# Nanobody design against the NADP-dependent 3-hydroxy acid dehydrogenase YdfG

Target, YdfG from unclassified Muribaculaceae: MNILIIGATSGIGHCLWKYYVAKDHNVIVTGRRKELLENMAKNFPEHTHAILCDISHTKLLDNALASIIHKYGQIDLAIVCAGIGELNPNLDVETELSTLSVNVMGWANAVASIYRVFERQKSGHLVTVTSVQPSAIAY

Starting nanobody, numbered sequentially like the target: QVQLQESGGGLVQAGGSLRLSCAASGNTISGYWVGWYRQAPGKEREFVAGIIGSSTDYADSVKGRFTISRDNAKNTVYLQMNSLKPEDTAVYYCAALNLRSLRFYWGQGTQVTVSS

Predicted complex (target, then binder):
């Protein structure tokens, strides 16, 4: 599989990266911390593909996704690991917006851009893995 | 379906130790990712530690003080917490991800209070 992990440099994203590379999947890791991404790619060079990208910038993310599709053909699984904040459709919006403000735009941007890729592919799983309610979308 | 039950929380003095347990029922979790999160009042829930197979990861704030481990025979995951600080005061939640179905499960939480 070609697996995109956003937020792969720490937490559950880092755990999942190690798991999927050990099973010989192609894992694309994105983030803003160049040194951490480069170290991950050094540790598993055959299966780790690092892309430096600030997901809060729609054009940069769309360009990164386009380059992934050009190189690998498609994305089979995308895992979006939220930063400090969390997003859940069933939460009290006013209270939760104050706790999600740091990463809300980046998360929403990533979900929307990945959803458009999967809509065009007519395939793929999008999983959000956060501290509240992860969700999966399959086509 | 998996149900997760945390235990082992309580009140402890700074510098002390606690061992949290996350017991799973409904299915075996030996092939799952299992993690601990914590949430202090008024703060966001944050990652503490995770385990998949024998591979472990920790938040920087707990590295060297906390150890996650797994006992598959008991279908249980542990968090050994040493050198506790008042900043470690939170409700601790166990979480599990089925890596095949991508289903995610939360426990109910257990309170840890570290007094100075």
């Amino acid at each position: 599989m070609n697996i995109l992990i956003i937020g792969a440099t720490s937490g559950i994203g880092h755990c999942l990266w190690k798991y999927y590379v050990a099973k010989d999947h192609n894992v694309i890791v994105t983030g803003r911390r160049k040194e951490l991404l480069e170290n991950m790619a050094k540790n598993f060079p055959e299966h780790t593909h690092a892309i430096l990208c600030d997901i809060s910038h729609t054009k940069l993310l769309d360009n990164a996704l386009a380059s992934i599709i050009h190189k690998y053909g498609q994305i089979d699984l995308a895992i979006v690991c939220a930063g400090i904040g969390e997003l859940n459709p069933n939460l009290d919006v006013e209270t939760e917006l104050s706790t999600l403000s740091v990463n809300v735009m980046g998360w929403a941007n990533a979900v929307a851009s990945i959803y458009r890729v999967f809509e065009r592919q007519k395939s793929g799983h999008l999983v959000t893995v956060t501290s509240v309610q992860p969700s999966a979308i399959a086509y | 379906q998996v149900q997760l039950q945390e235990s082992g929380g309580g009140l402890v003095q700074a510098g002390g130790s606690l061992r949290l347990s996350c017991a799973a029922s409904g299915n075996t979790i030996s092939g799952y990712w299992v993690g601990w999160y914590r949430q202090a009042p008024g703060k966001e829930r944050e990652f503490v530690a995770g385990i998949i197979g024998s591979s472990t990861d920790y938040a920087d704030s707990v590295k060297g003080r906390f150890t996650i481990s797994r006992d598959n025979a008991k279908n249980t995951v542990y968090l050994q917490m040493n050198s506790l600080k008042p900043e470690d005061t939170a409700v601790y939640y166990c979480a599990a991800l089925n890596l095949r179905s991508l289903r995610f499960y939360w426990g109910q939480g257990t309170q840890v209070t570290v007094s100075s």

All structures and binding effects here are computed, not measured.

## 1. Trp33Tyr and Ser55Tyr

In the starting binder, our first reference, CDR1 Trp33 rests on target Ile12 and Cys15, and CDR2 Ser55 hydrogen-bonds to target Lys18. Following both swaps to tyrosine, the binder is predicted to bind far less tightly.

No reliable pose emerges. A hydroxyl at position 33 may suit that nonpolar patch poorly, but the swaps cannot be separated. Both are dropped.

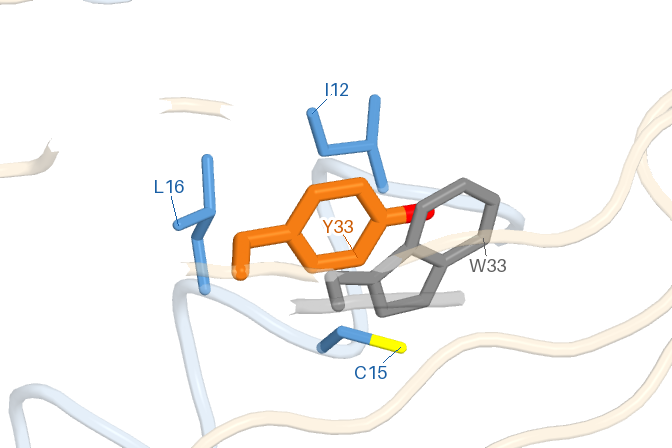
Trp33Tyr beside target Ile12, Cys15 and Leu16, with the old side chain gray, the new one orange and target residues blue. Throughout, dashed lines are the polar contacts of just the one model drawn; a bond that most other predictions lack is treated as absent in the text.

## 2. Gly50Glu, Ser55Thr, Asp57Glu and Phe104Met

In CDR2, Gly50 grazes target Cys15, Ser55 bonds to Lys18, and Asp57 hydrogen-bonds to His14 and the Cys15 backbone while forming a salt bridge with Lys18. CDR3 Phe104 lies against target Val129 and Pro134. This form of the binder is expected to grip far less tightly.

Its placement is uncertain, and the reference stands. Forcing a charged side chain into the space beside Gly50 is one possible cause.

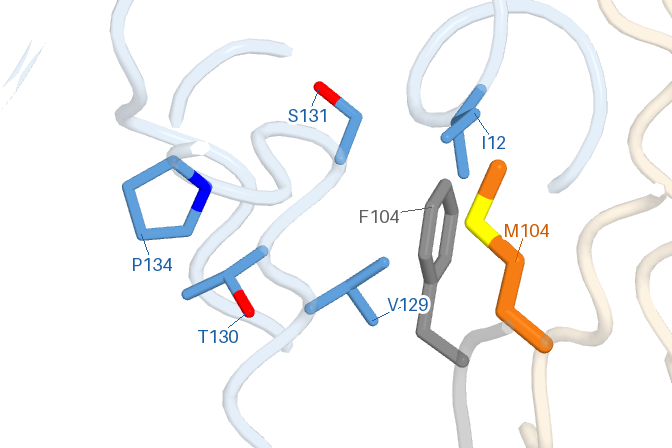
Phe104Met with target Ile12, Val129, Ser131 and Pro134.

## 3. Leu102Tyr

CDR3 Leu102 touches Val127, on a target strand. According to the prediction, tyrosine here makes the binder better at holding the target.

Tyr102 keeps Val127 and reaches target Leu77 and His125. The broad ring probably covers strand surface that leucine leaves open, outweighing a lost contact between framework Arg45 and target Ser131. This variant becomes the reference.

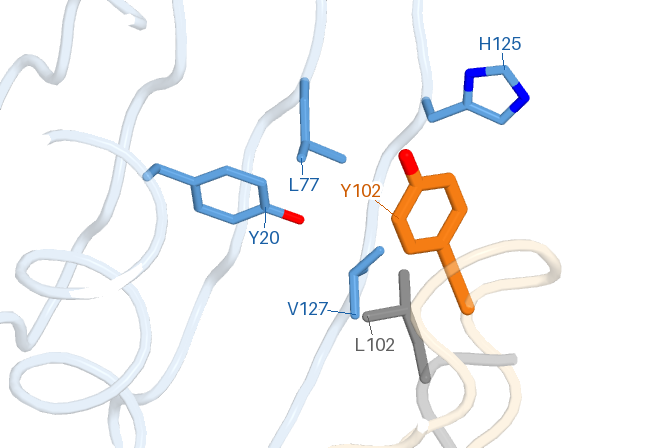
Leu102Tyr with target Tyr20, Leu77, His125 and Val127.

## 4. Asp57Gly and Leu97Met

Binder Asp57 engages target His14, Cys15 and Lys18, while CDR3 Leu97 only brushes Ile12, Leu16 and Val127. With these swaps, predicted binding falls sharply.

The variant finds no dependable pose and is set aside. Glycine removes the carboxylate that pairs with His14 and Lys18, a likely cost, although Met97 may contribute.

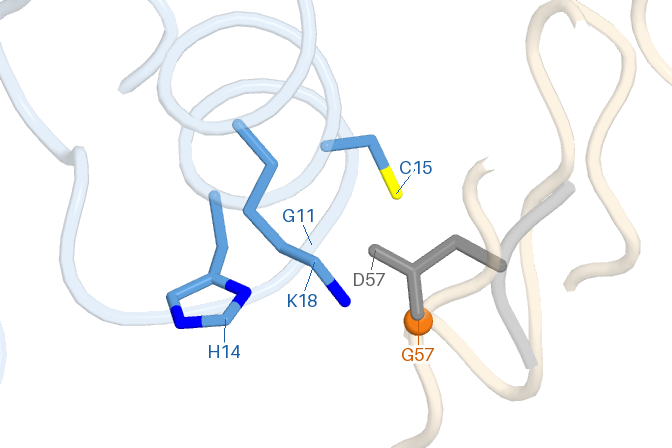
Asp57Gly with target Gly11, His14, Cys15 and Lys18.

## 5. Gly53Asp, Ser55Phe, Thr56Ile and Leu99Met

In CDR2, Gly53 has no lasting contact, Ser55 now just skims target Lys18, and the Thr56 backbone hydrogen-bonds to that lysine. CDR3 Leu99 leans on target Tyr19. Following these swaps, the binder is predicted to bind more tightly.

The pose shifts. Asp53 meets Tyr19, Phe55 spreads over Lys18, Tyr19 and Ala22, and Met99 reaches Leu16, Tyr19 and Tyr20. Ile56 retains the backbone bond, which needs no particular side chain. Elsewhere, binder Trp33 gains target Leu16 and framework Tyr37 leaves target Ser131. Fuller coverage of the helix around Tyr19 probably explains the gain, though no single swap can claim it. All four enter the reference.

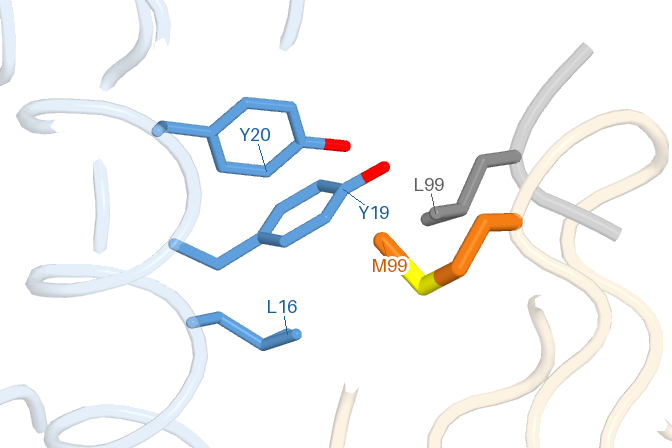
Leu99Met with target Leu16, Tyr19 and Tyr20.

## 6. Trp33Phe and Asp57Glu

Binder Trp33 covers target Ile12, Cys15 and Leu16, and Asp57 holds His14, Cys15 and Lys18. The Phe33/Glu57 form is modelled as gripping the target more tightly.

Phe33 covers the same patch with a smaller ring. Glu57 keeps the His14 hydrogen bond and Lys18 salt bridge, gives up the Cys15 backbone bond, and reaches Gly11. Framework Phe47 also gains target Ile12. The pair may let the helix seat more snugly, and both are carried forward. Glu57 was also in variant 2, so it is unlikely to explain that result alone.

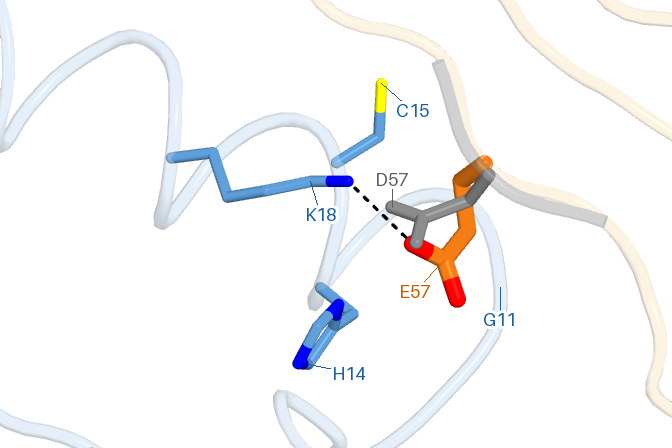
Asp57Glu with target Gly11, His14, Cys15 and Lys18.

## 7. Ile52Phe, Phe55Trp, Met99Leu and Tyr102Thr

Binder Ile52, Phe55 and Met99 all touch target Tyr19, while Tyr102 spans Leu77, His125 and Val127. According to the prediction, these swaps make the binder much worse at holding the target.

There is no trustworthy pose to inspect. Larger rings may crowd Tyr19 while the shorter CDR3 side chains give up coverage. None is kept.

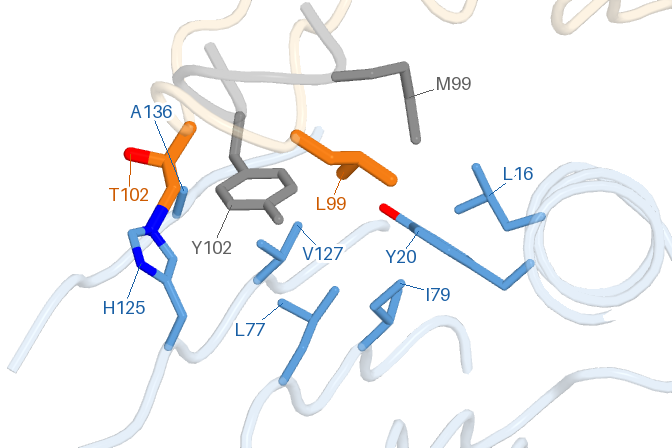
Tyr102Thr and Met99Leu with target Leu16, Tyr20, Leu77, His125 and Val127.

## 8. Phe104Asp

Binder Phe104 sits against target Val129 and Pro134. With aspartate in its place, computed binding drops steeply.

Asp104 makes no stable contact and the pose moves, bringing framework Glu44 near the like-charged target Glu96. A new hydrogen bond from binder Tyr102 to target Tyr20 does not compensate. A carboxylate is costly to remove from water and probably cannot replace a ring on this nonpolar patch. Phe104 stays.

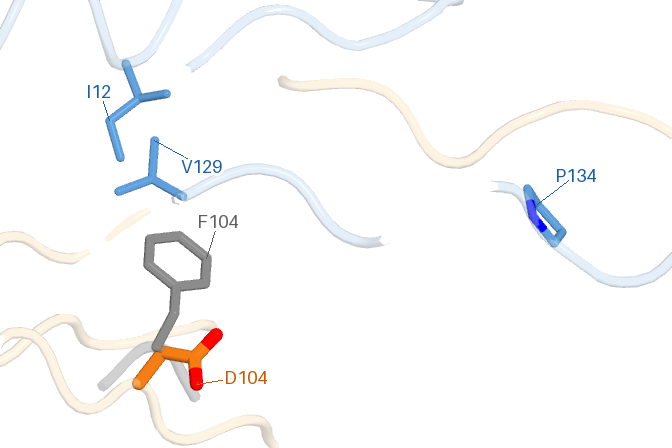
Phe104Asp with target Ile12, Val129 and Pro134.

## 9. Phe55Tyr, Glu57Asp, Tyr102Lys and Phe104Tyr

On the target helix, binder Phe55 covers Lys18, Tyr19 and Ala22, and Glu57 extends from Gly11 to Lys18. Binder Tyr102 spans Leu77, His125 and Val127, and Phe104 meets Val129 and Pro134. Following these swaps, the binder is expected to bind far less tightly.

Tyr55 loses Lys18, Asp57 loses Gly11, Lys102 loses His125, and Tyr104 only grazes Pro134. Binder Asp53 also leaves Tyr19. The salt bridge survives, so thinner packing is the likelier cause. The reference is unchanged.

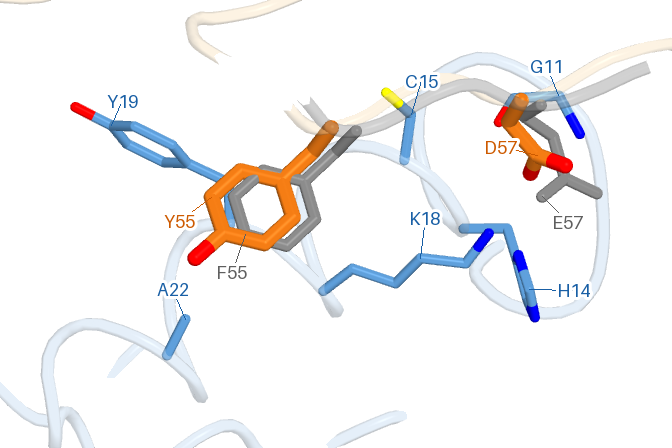
Glu57Asp and Phe55Tyr with target Gly11, His14, Cys15, Lys18, Tyr19 and Ala22.

## 10. Phe33Leu and Ser101Asp

Binder Phe33 lies on target Ile12, Cys15 and Leu16, while CDR3 Ser101 has no regular partner. The Leu33/Asp101 form is predicted to grip much less tightly.

Leu33 touches the same residues and Asp101 brushes target Ala136. Binder Tyr102 gains a hydrogen bond to Tyr20 and Phe104 gains Ile12, but Glu57 loses its bond to His14. That loss, or a charge beside nonpolar surface, may be responsible. Neither swap is retained.

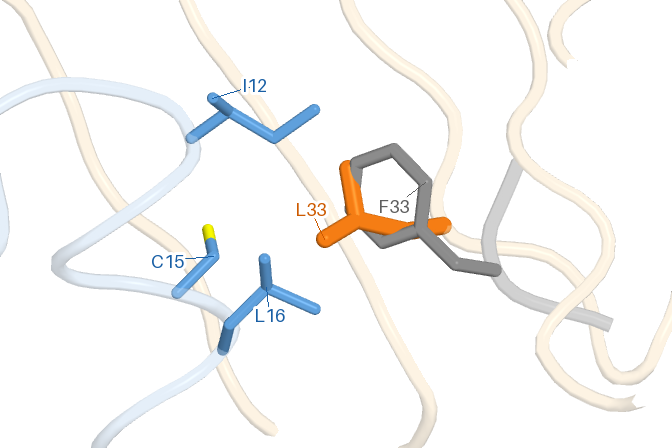
Phe33Leu with target Ile12, Cys15 and Leu16.

## 11. Ile52Val, Leu97Phe, Tyr102Asn and Phe104Leu

Binder Ile52 touches target Tyr19 and Leu97 skims Ile12 and Leu16. Tyr102 covers Leu77, His125 and Val127, and Phe104 covers Val129 and Pro134. According to the prediction, these swaps leave the binder worse at holding the target.

Locally they look reasonable: Val52 adds Cys15, Phe97 presses on Leu16 and Val127, Asn102 hydrogen-bonds to His125, and Leu104 keeps its partners. However, binder Phe47 loses Ile12 and Ile56 loses its backbone bond to Lys18. Those losses and the smaller side chains at 102 and 104 may outweigh the gains. The reference holds.

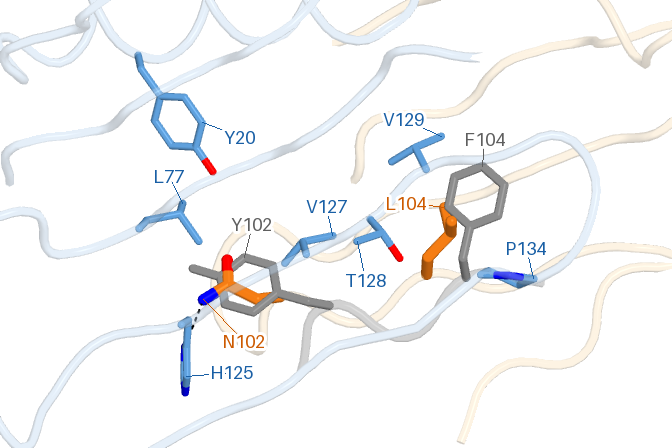
Tyr102Asn and Phe104Leu with target Leu77, His125, Val127, Val129 and Pro134.

## 12. Gly50Val

Binder Gly50 makes only slight contact with target Cys15. With valine there, predicted binding goes down sharply.

Val50 reaches Ile12 and Cys15, but the pose shifts and binder Met99 loses Leu16, even as Glu57 settles against Lys18. Glycine probably leaves room for the helix to approach, which would also fit the result with Glu50 in variant 2. Gly50 remains.

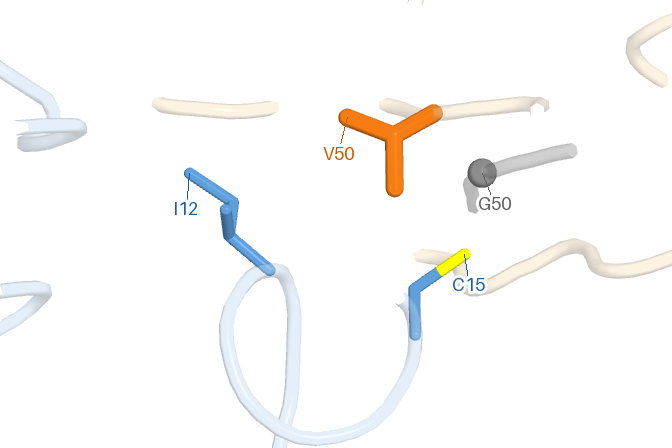
Gly50Val with target Ile12 and Cys15.

## 13. Ile52Met

Binder Ile52 rests against target Tyr19. Following the swap to methionine, the binder is modelled as binding less tightly.

Met52 still touches Tyr19, so the contacts do not explain the decline. A flexible chain may cost more to hold in place than branched isoleucine, which is kept.

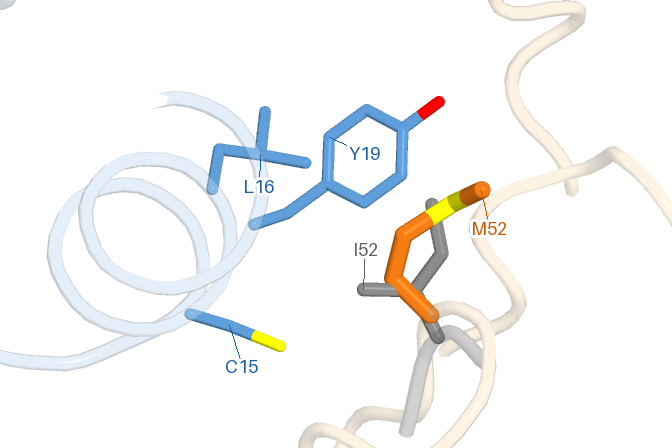
Ile52Met with target Cys15, Leu16 and Tyr19.

## 14. Phe33Leu and Tyr102Phe

Binder Phe33 covers target Ile12, Cys15 and Leu16, and Tyr102 covers Leu77, His125 and Val127. The Leu33/Phe102 form is expected to grip less tightly.

Leu33 loses Cys15, and Phe102, lacking the hydroxyl, loses His125. Binder Glu57 again loses its hydrogen bond to target His14. Because this happens in both Leu33 variants, the ring at 33 may help position the helix for that bond. Both swaps are discarded.

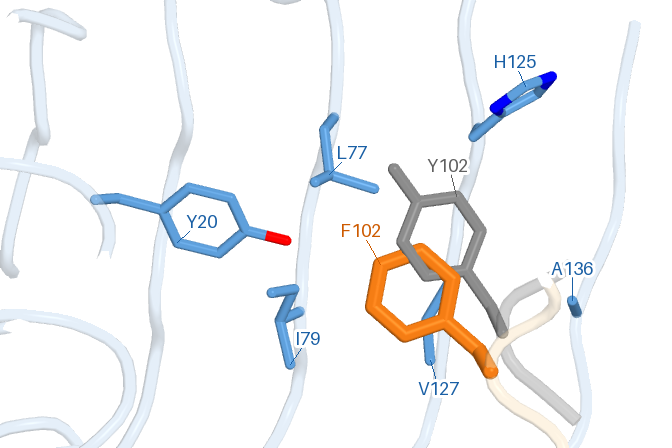
Tyr102Phe with target Tyr20, Leu77, His125 and Val127.

## 15. Phe55Tyr and Tyr102Val

Binder Phe55 lies across target Lys18, Tyr19 and Ala22, while Tyr102 bridges Leu77, His125 and Val127. According to the prediction, this pair makes the binder far worse at holding the target.

Tyr55 keeps the same partners, but Val102 falls short of Leu77. Lost reach at 102 is the visible suspect, although the hydroxyl at 55 may also cost something. The reference stands.

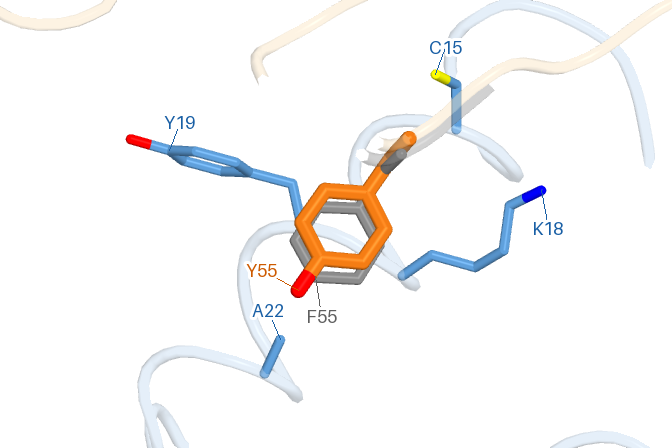
Phe55Tyr with target Cys15, Lys18, Tyr19 and Ala22.

## 16. Asp53Asn and Phe55Tyr

Binder Asp53 touches target Tyr19, next to Phe55 on Lys18, Tyr19 and Ala22. With these swaps, computed binding goes down.

Asn53 is left only grazing Tyr19, while Tyr55 preserves its contacts. Looser packing at 53 could be the cause, yet every Tyr55 variant fares worse, always alongside other swaps. Neither change is adopted.

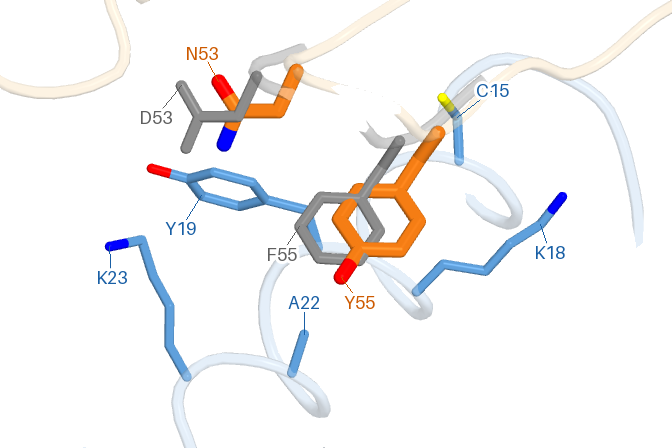
Phe55Tyr and Asp53Asn with target Lys18, Tyr19, Ala22 and Lys23.

## What this target wants from a binder

The best design is variant 6, which combines Trp33Phe, Gly53Asp, Ser55Phe, Thr56Ile, Asp57Glu, Leu99Met and Leu102Tyr. It is predicted to bind far better than the start, with a confidently modelled interface.

Final sequence: QVQLQESGGGLVQAGGSLRLSCAASGNTISGYFVGWYRQAPGKEREFVAGIIDSFIEYADSVKGRFTISRDNAKNTVYLQMNSLKPEDTAVYYCAALNMRSYRFYWGQGTQVTVSS

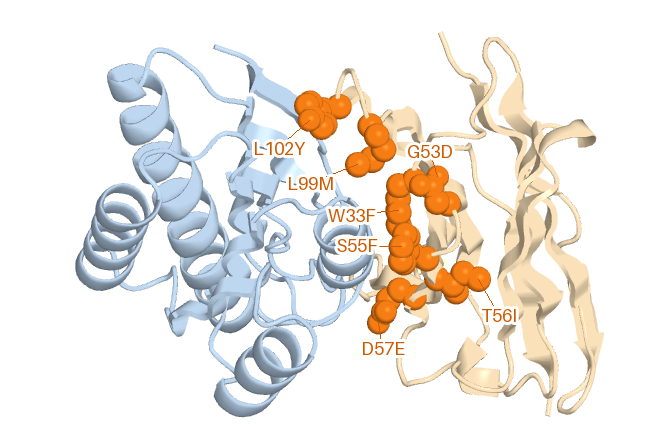
The final complex, with the target pale blue, the binder pale orange and side chains that differ from the start as orange spheres.

Along the target helix, the predictions favor close, mostly nonpolar packing: binder Phe33 on Ile12, Cys15 and Leu16, with Ile52, Asp53, Phe55 and Met99 gathered around Tyr19. For the helix's polar side they favor an acid at binder position 57, glutamate in the best design, paired with His14 and Lys18. The binder's Ile56 backbone also bonds to Lys18.

On the target's strands, they favor large aromatics: binder Tyr102 across Leu77, His125 and Val127, and Phe104 on Val129 and Pro134. Framework Glu44, Arg45, Phe47 and Trp106 complete the interface around target Gly11, Ile12, Gly85, Ser131 and Pro134.

The clearest predicted penalties come from single swaps: valine in place of Gly50, aspartate at 104 and, less severely, methionine at 52. Combined swaps also argue, less firmly, against leucine at 33, tyrosine at 55, glycine at 57 and replacing Tyr102. New contacts are no guarantee of predicted improvement, especially when established ones are lost elsewhere.